Designing a small helical binder for FliJ

A phenylalanine stands out from the helical site studied here on FliJ, a flagellar export protein from Aliiroseovarius. All structures and outcomes below are model predictions, so experiments could tell a different story.

Target: MSSPSSQLSDLTALILDRAMAELSNTSARIAGLEKQITDLRERLGALPGYDVESGQNPALSSGHFDHWQKQAQAQVKQLNVQLAQALADHEERLAETRQAFGRNSAINAIQAKMAQEQRNMVQRRVEHQ

Starting binder, 63 residues: MTAKELKKLMQKLATAIIEDANEIVEIMKENGASDEMIEDFEKQVKKELKKVLKRLMKKFKKS

In silico complex, binder last:
Amino acid sequence: MSSPSSQLSDLTALILDRAMAELSNTSARIAGLEKQITDLRERLGALPGYDVESGQNPALSSGHFDHWQKQAQAQVKQLNVQLAQALADHEERLAETRQAFGRNSAINAIQAKMAQEQRNMVQRRVEHQ
Amino acid sequence: MTAKELKKLMQKLATAIIEDANEIVEIMKENGASDEMIEDFEKQVKKELKKVLKRLMKKFKKS
């Protein structure tokens, strides 16, 4: 790192890269949770209509089948809590990524303008003095 | 992460960044920035956004 403005550009670029990695991680987590919820709900919705007369399948009627159903419903509830947390985290990471992008972009624009003004000043001195 | 989910993330990020840039352009106009300064800023934002989106694509491309 050779100059203060170049060091600041490198720092803001690093922060932006880290923010993007975290944003991507939250997107992958959301996608994974949504898939788990969808898969589990499809399995619950595929349950036979065993409750029509409560005895249509006596081997499945009350014990093991009901326990599995209650566990699956509790799991869906827990996954939805985790999804809500992941969605909130994602919005925070998006806000951080937007801020890091803006800071890095502003520094890069300032560097480009200063470099152009330095060249203009040097040329004017050569031409007039 | 699927290609569809990556595209959705890229679109969401690009939209947010463009909204932020448009806000900055309005502030620049209110403070008397020249058309040239505004154009240079918009060009820089577009350039940097392309870089960010390419990096995001690379991270989810398995070799």

Binder residues are given by position; a letter joined to a number, such as F101, always means a target residue. The binder's first helix faces L23, L94 and R98, its second faces M20 and N108, and both meet F101. Each round mutates the incumbent, the best design so far, and is compared with it.

1. Q: Estimate whether L to I at position 9, which rests on L23, improves, impairs or maintains binding. A: Likely impairs it severely. No reliable pose emerges, and the contacts do not explain why so modest a change costs so much.

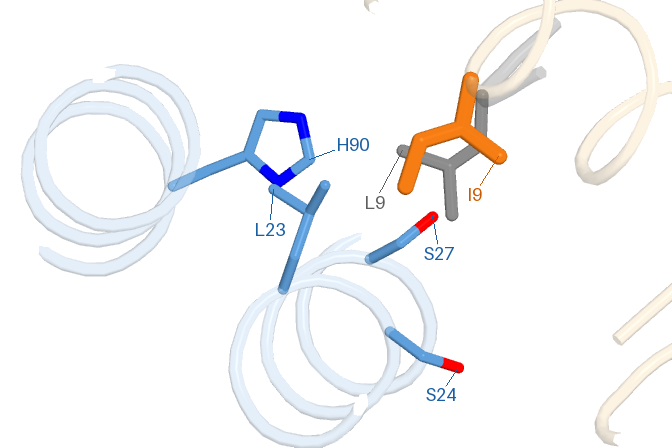
L to I at position 9 near L23, S24 and S27, with the old side chain gray, the new one orange and target residues blue. In every panel, a dashed line is a polar contact in that particular model; some don't hold up in repeat predictions, and the text doesn't count them.

2. Q: The glutamate at position 48 touches F101 and S105 and hydrogen-bonds to N108. Is E to H a gain or a loss? A: Seemingly a large loss, with no dependable placement. A rigid ring may fit poorly against this partly polar patch.

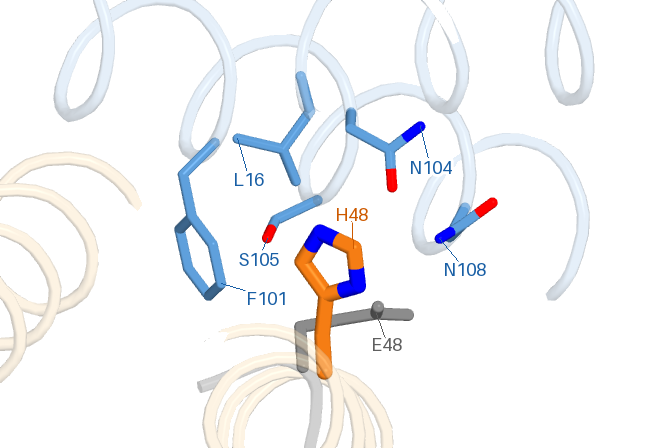
E to H at position 48, beside F101, S105 and N108.

3. Q: Is L to Q at position 13, which leans on T97, harmful or helpful? A: Very harmful, by prediction. The binding mode becomes uncertain, perhaps because a polar amide is costly to bury here.

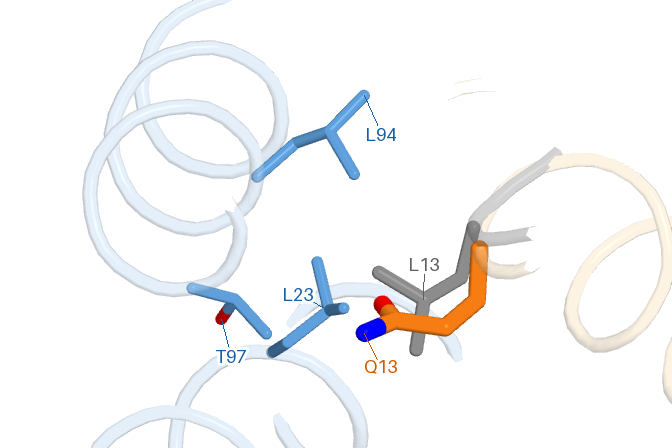
L to Q at position 13, overlaid on the incumbent's pose near L23, L94 and T97.

4. Q: Position 41 has no lasting target contact. Does F to Y there improve binding, or is it a liability? A: It improves predicted binding and joins the incumbent. The tyrosine makes no lasting contact either, leaving the gain unexplained.

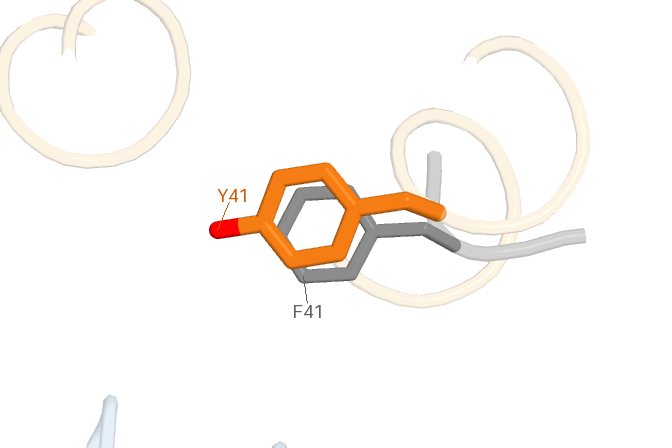
F to Y at position 41, with no target residue near enough to draw.

5. Q: Estimate the effect of L to N at position 49, which lies against F101. A: It likely impairs binding greatly. The model cannot settle on a complex; a small polar group is presumably a poor cover for the aromatic ring.

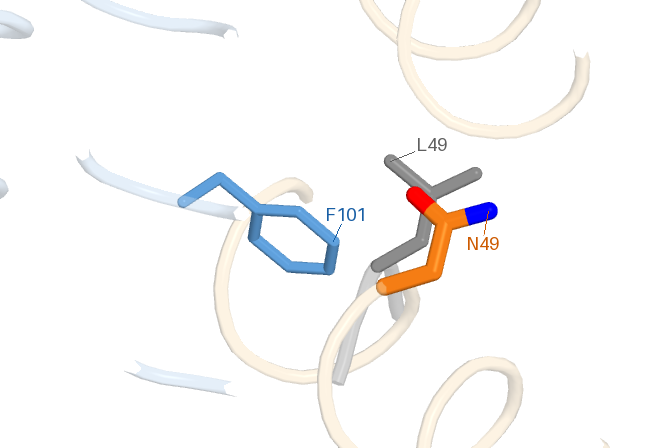
L to N at position 49, beside F101.

6. Q: Would you call E to P at position 48, where glutamate meets F101 and hydrogen-bonds to N108, a gain or a loss? A: Seemingly a heavy loss, without a trustworthy pose. Proline cannot make that side-chain bond and probably distorts the second helix.

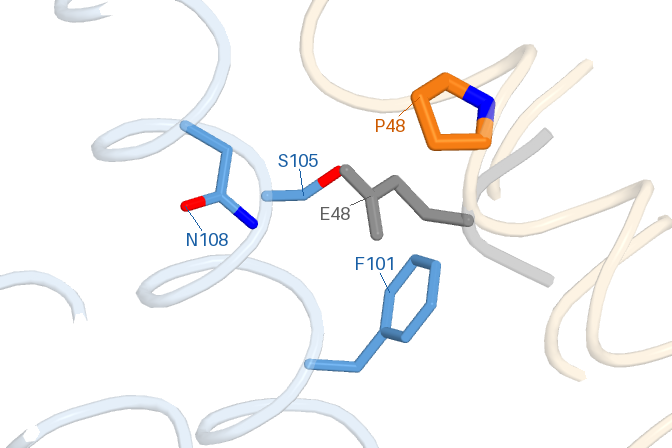
E to P at position 48, overlaid on the incumbent's pose near F101, S105 and N108.

7. Q: The glutamine at position 44 touches A109 and hydrogen-bonds to the S105 backbone. Is Q to K harmful or helpful? A: Harmful, the model predicts. Lysine keeps A109 but drops the backbone bond, a possible cost that a new bond from position 12 to H90 does not offset.

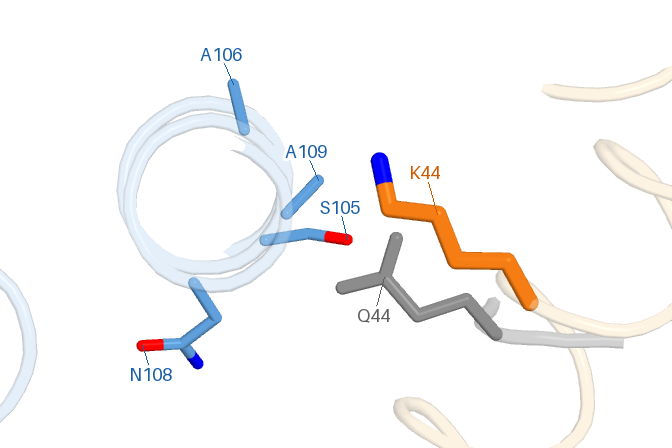
Q to K at position 44, near S105, N108 and A109.

8. Q: Does L to D at position 56, which only grazes M20 and S24, improve binding or hinder it? A: It is a major predicted liability. No convincing pose remains, plausibly because a charge is unwelcome beside the nonpolar M20.

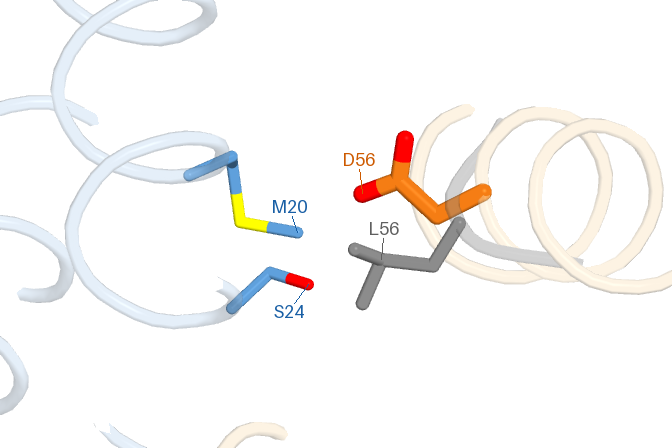
L to D at position 56, near M20 and S24.

9. Q: Estimate how L to M at position 9, next to L23, affects binding. A: Likely maintains it. Flexible methionine holds L23 and reaches S24 and S27, while positions 1 and 13 add contacts. More contact brings no clear advantage, so leucine stays.

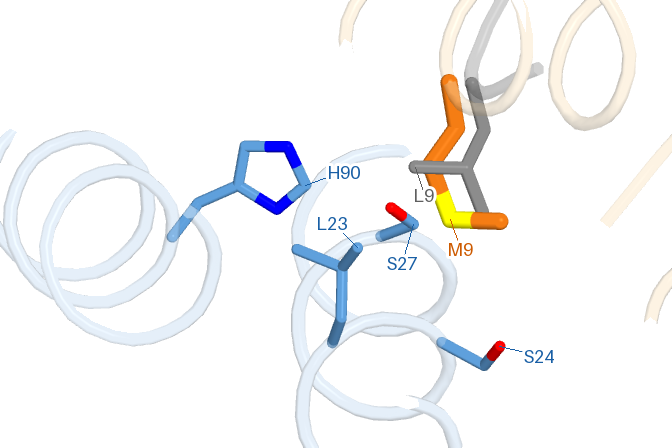
L to M at position 9, near L23, S24 and S27.

10. Q: In your view, is V to A at position 52, nestled against M20 and F101, a gain or a loss? A: Seemingly a gain, and it is carried forward. Alanine keeps both partners, while position 48 packs against N108 and position 1 reaches A28. The smaller side chain may let the helix seat more snugly.

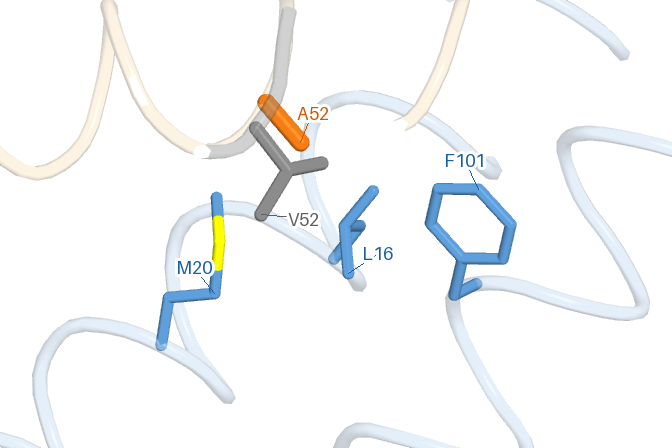
V to A at position 52, near M20 and F101.

11. Q: Position 9 contacts L23 and S24, and position 56 contacts M20. Is L to T at position 9, with L to Y at position 56, harmful or helpful? A: Neither; the prediction is roughly neutral, and the incumbent stands. Threonine keeps L23 and hydrogen-bonds to S27. Tyrosine covers M20 and A21 and hydrogen-bonds to S24, but position 52 loses M20. Threonine branches as isoleucine does, so branching alone seems not to explain round 1.

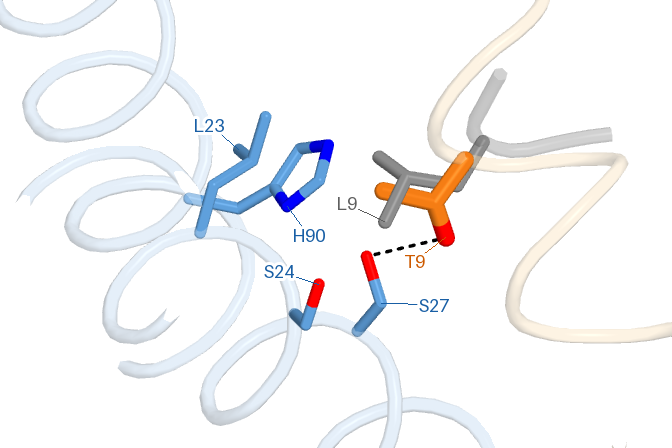
L to T at position 9, near L23, S24 and S27.

12. Q: Does A to F at position 16, which sits against R98, improve binding, or is it a liability? A: A serious liability, as modelled. The binder finds no assured placement, suggesting too little room for a ring.

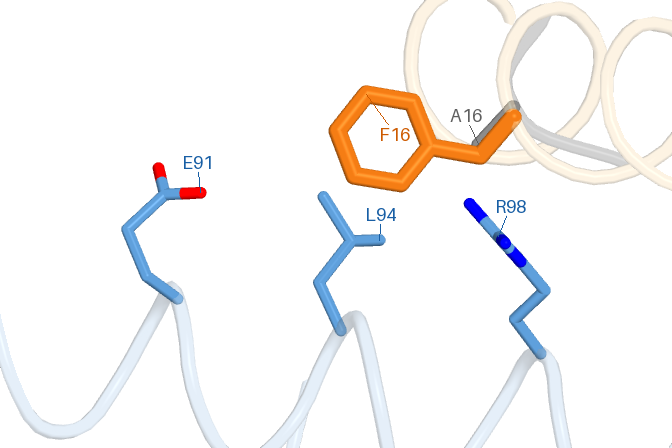
A to F at position 16, near E91, L94 and R98.

13. Q: The lysine at position 12 bonds to H90, forms a salt bridge with E91 and lies on L94; position 44 engages A109 and the S105 backbone. Estimate the effect of K to R at position 12 with Q to R at position 44. A: Likely maintains binding, and neither is adopted. Position 12 keeps its partners, as a similar long cation might. Position 44 loses its backbone bond, so any cost of that is small or masked here.

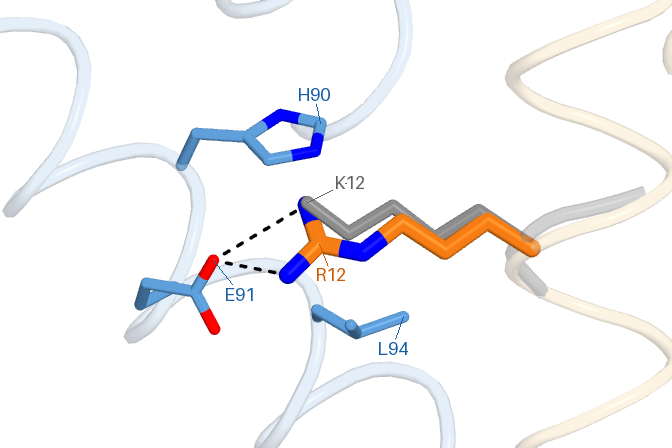
K to R at position 12, near H90, E91 and L94.

14. Q: Is I to V at position 17, which presses on F101, a gain or a loss? A: Seemingly a loss. Valine still touches the ring but, being a carbon smaller, probably covers it less well.

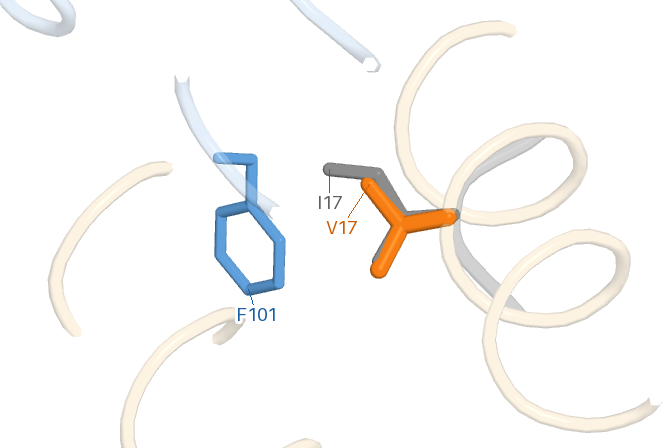
I to V at position 17, beside F101.

15. Q: Is L to W at position 49, another neighbor of F101, harmful or helpful? A: Predicted to be very harmful. Tryptophan scarcely brushes F101, position 52 loses that ring, and position 1 leaves S27 and A28. Its bulk apparently shifts the binder, and new contacts with R98 and N108 do not compensate.

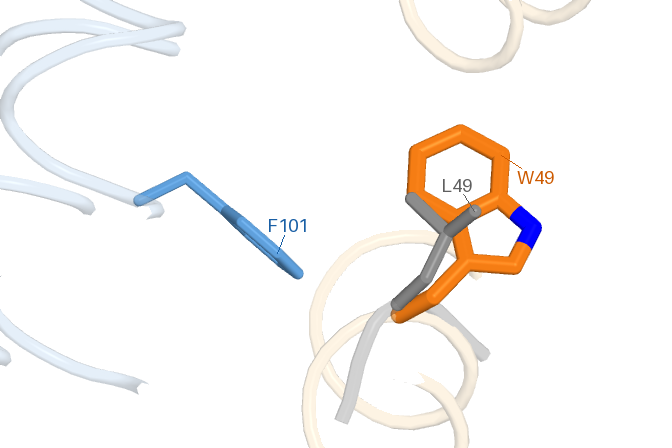
L to W at position 49, beside F101.

16. Q: Does E to L at position 5, which hardly reaches A31, improve binding or weaken it? A: Neither; it is computed to be neutral and is not kept. Leucine settles on A31 while position 1 trades S27 for S24. This edge may offer little to bury.

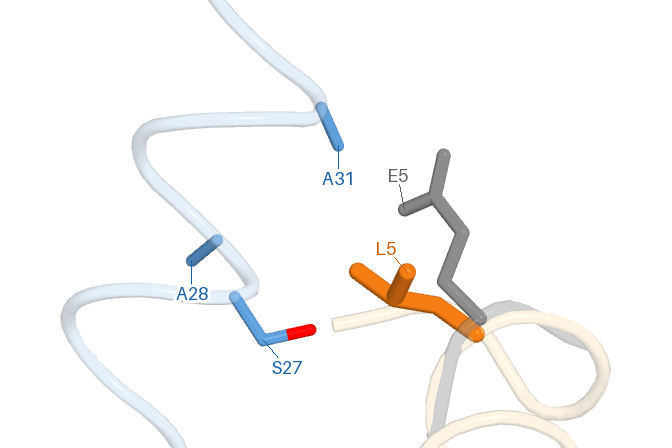
E to L at position 5, near S27, A28 and A31.

17. Q: Estimate whether L to F at position 56, resting on M20, improves, impairs or maintains binding. A: Likely maintains it, so leucine remains. The ring spans M20, A21 and S24, but position 52 loses M20 and F101, and these changes may cancel.

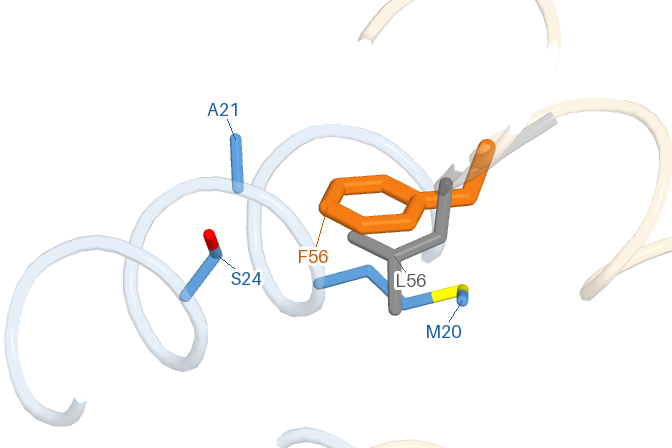
L to F at position 56, near M20, A21 and S24.

18. Q: Position 48 touches F101, S105 and N108, hydrogen-bonding to the last, while position 59 just skims D17. Is E to D at position 48, with K to I at position 59, a gain or a loss? A: Seemingly a gain, and both enter the incumbent. The shorter acid hydrogen-bonds to S105 as well as N108, and isoleucine lies on M20 and A21. Either or both could be responsible.

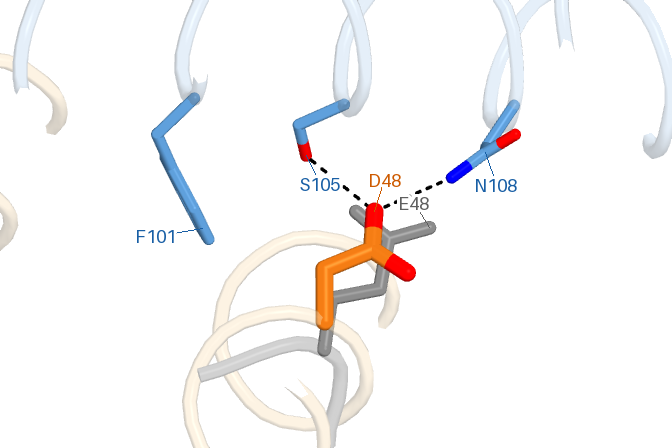
E to D at position 48, near F101, S105 and N108.

19. Q: Position 17 contacts F101; position 48 touches F101, S105 and N108 and bonds to the latter two. Is I to A at position 17, with D to N at position 48, harmful or helpful? A: Very harmful, in the prediction. Alanine still meets F101, and asparagine keeps its hydrogen bonds but stops packing on N108. Round 14 makes the shrunken position 17 a suspect, though the lost charge may matter too.

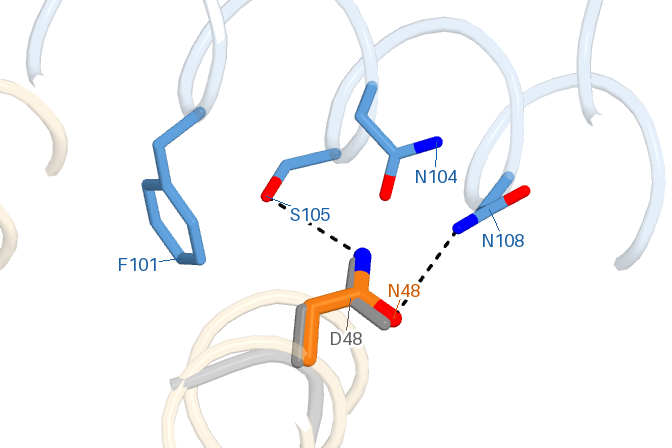
D to N at position 48, near F101, S105 and N108.

The overall best design comes from round 18 and is predicted to bind far better than the start. It carries F to Y at position 41, E to D at position 48, V to A at position 52 and K to I at position 59.

Final binder: MTAKELKKLMQKLATAIIEDANEIVEIMKENGASDEMIEDYEKQVKKDLKKALKRLMKIFKKS

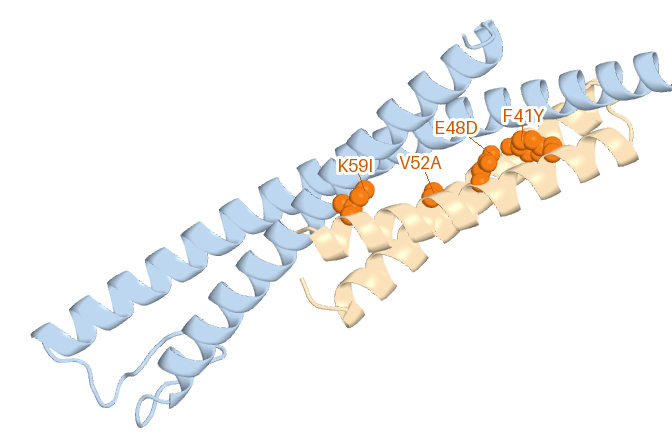
The final complex, with the target pale blue, the binder pale orange and side chains that differ from the start as orange spheres.

The predictions favor a closely fitted nonpolar surface around F101: isoleucine at position 17, leucine at 49 and alanine at 52, with valine at 45 alongside. They also favor leucine at 13 against T97 and a small residue at 16 against R98. Position 9, on L23, accepts leucine or methionine but not isoleucine. Near M20, position 56 tolerates leucine or an aromatic ring, and isoleucine at 59 does well together with aspartate at 48. Tyrosine is preferred at 41, for reasons the contacts leave open.

On the polar side, the favored design has an acid at 48 for S105 and N108, glutamine at 44, and a long cation at 12 for E91. Salt bridges from position 20 to R98 and from 55 to D17 persist but are untested. The predictions argue against polar replacements at 13 and 49, an acid at 56, bulky rings at 16 and 49, histidine or proline at 48, and trimming position 17.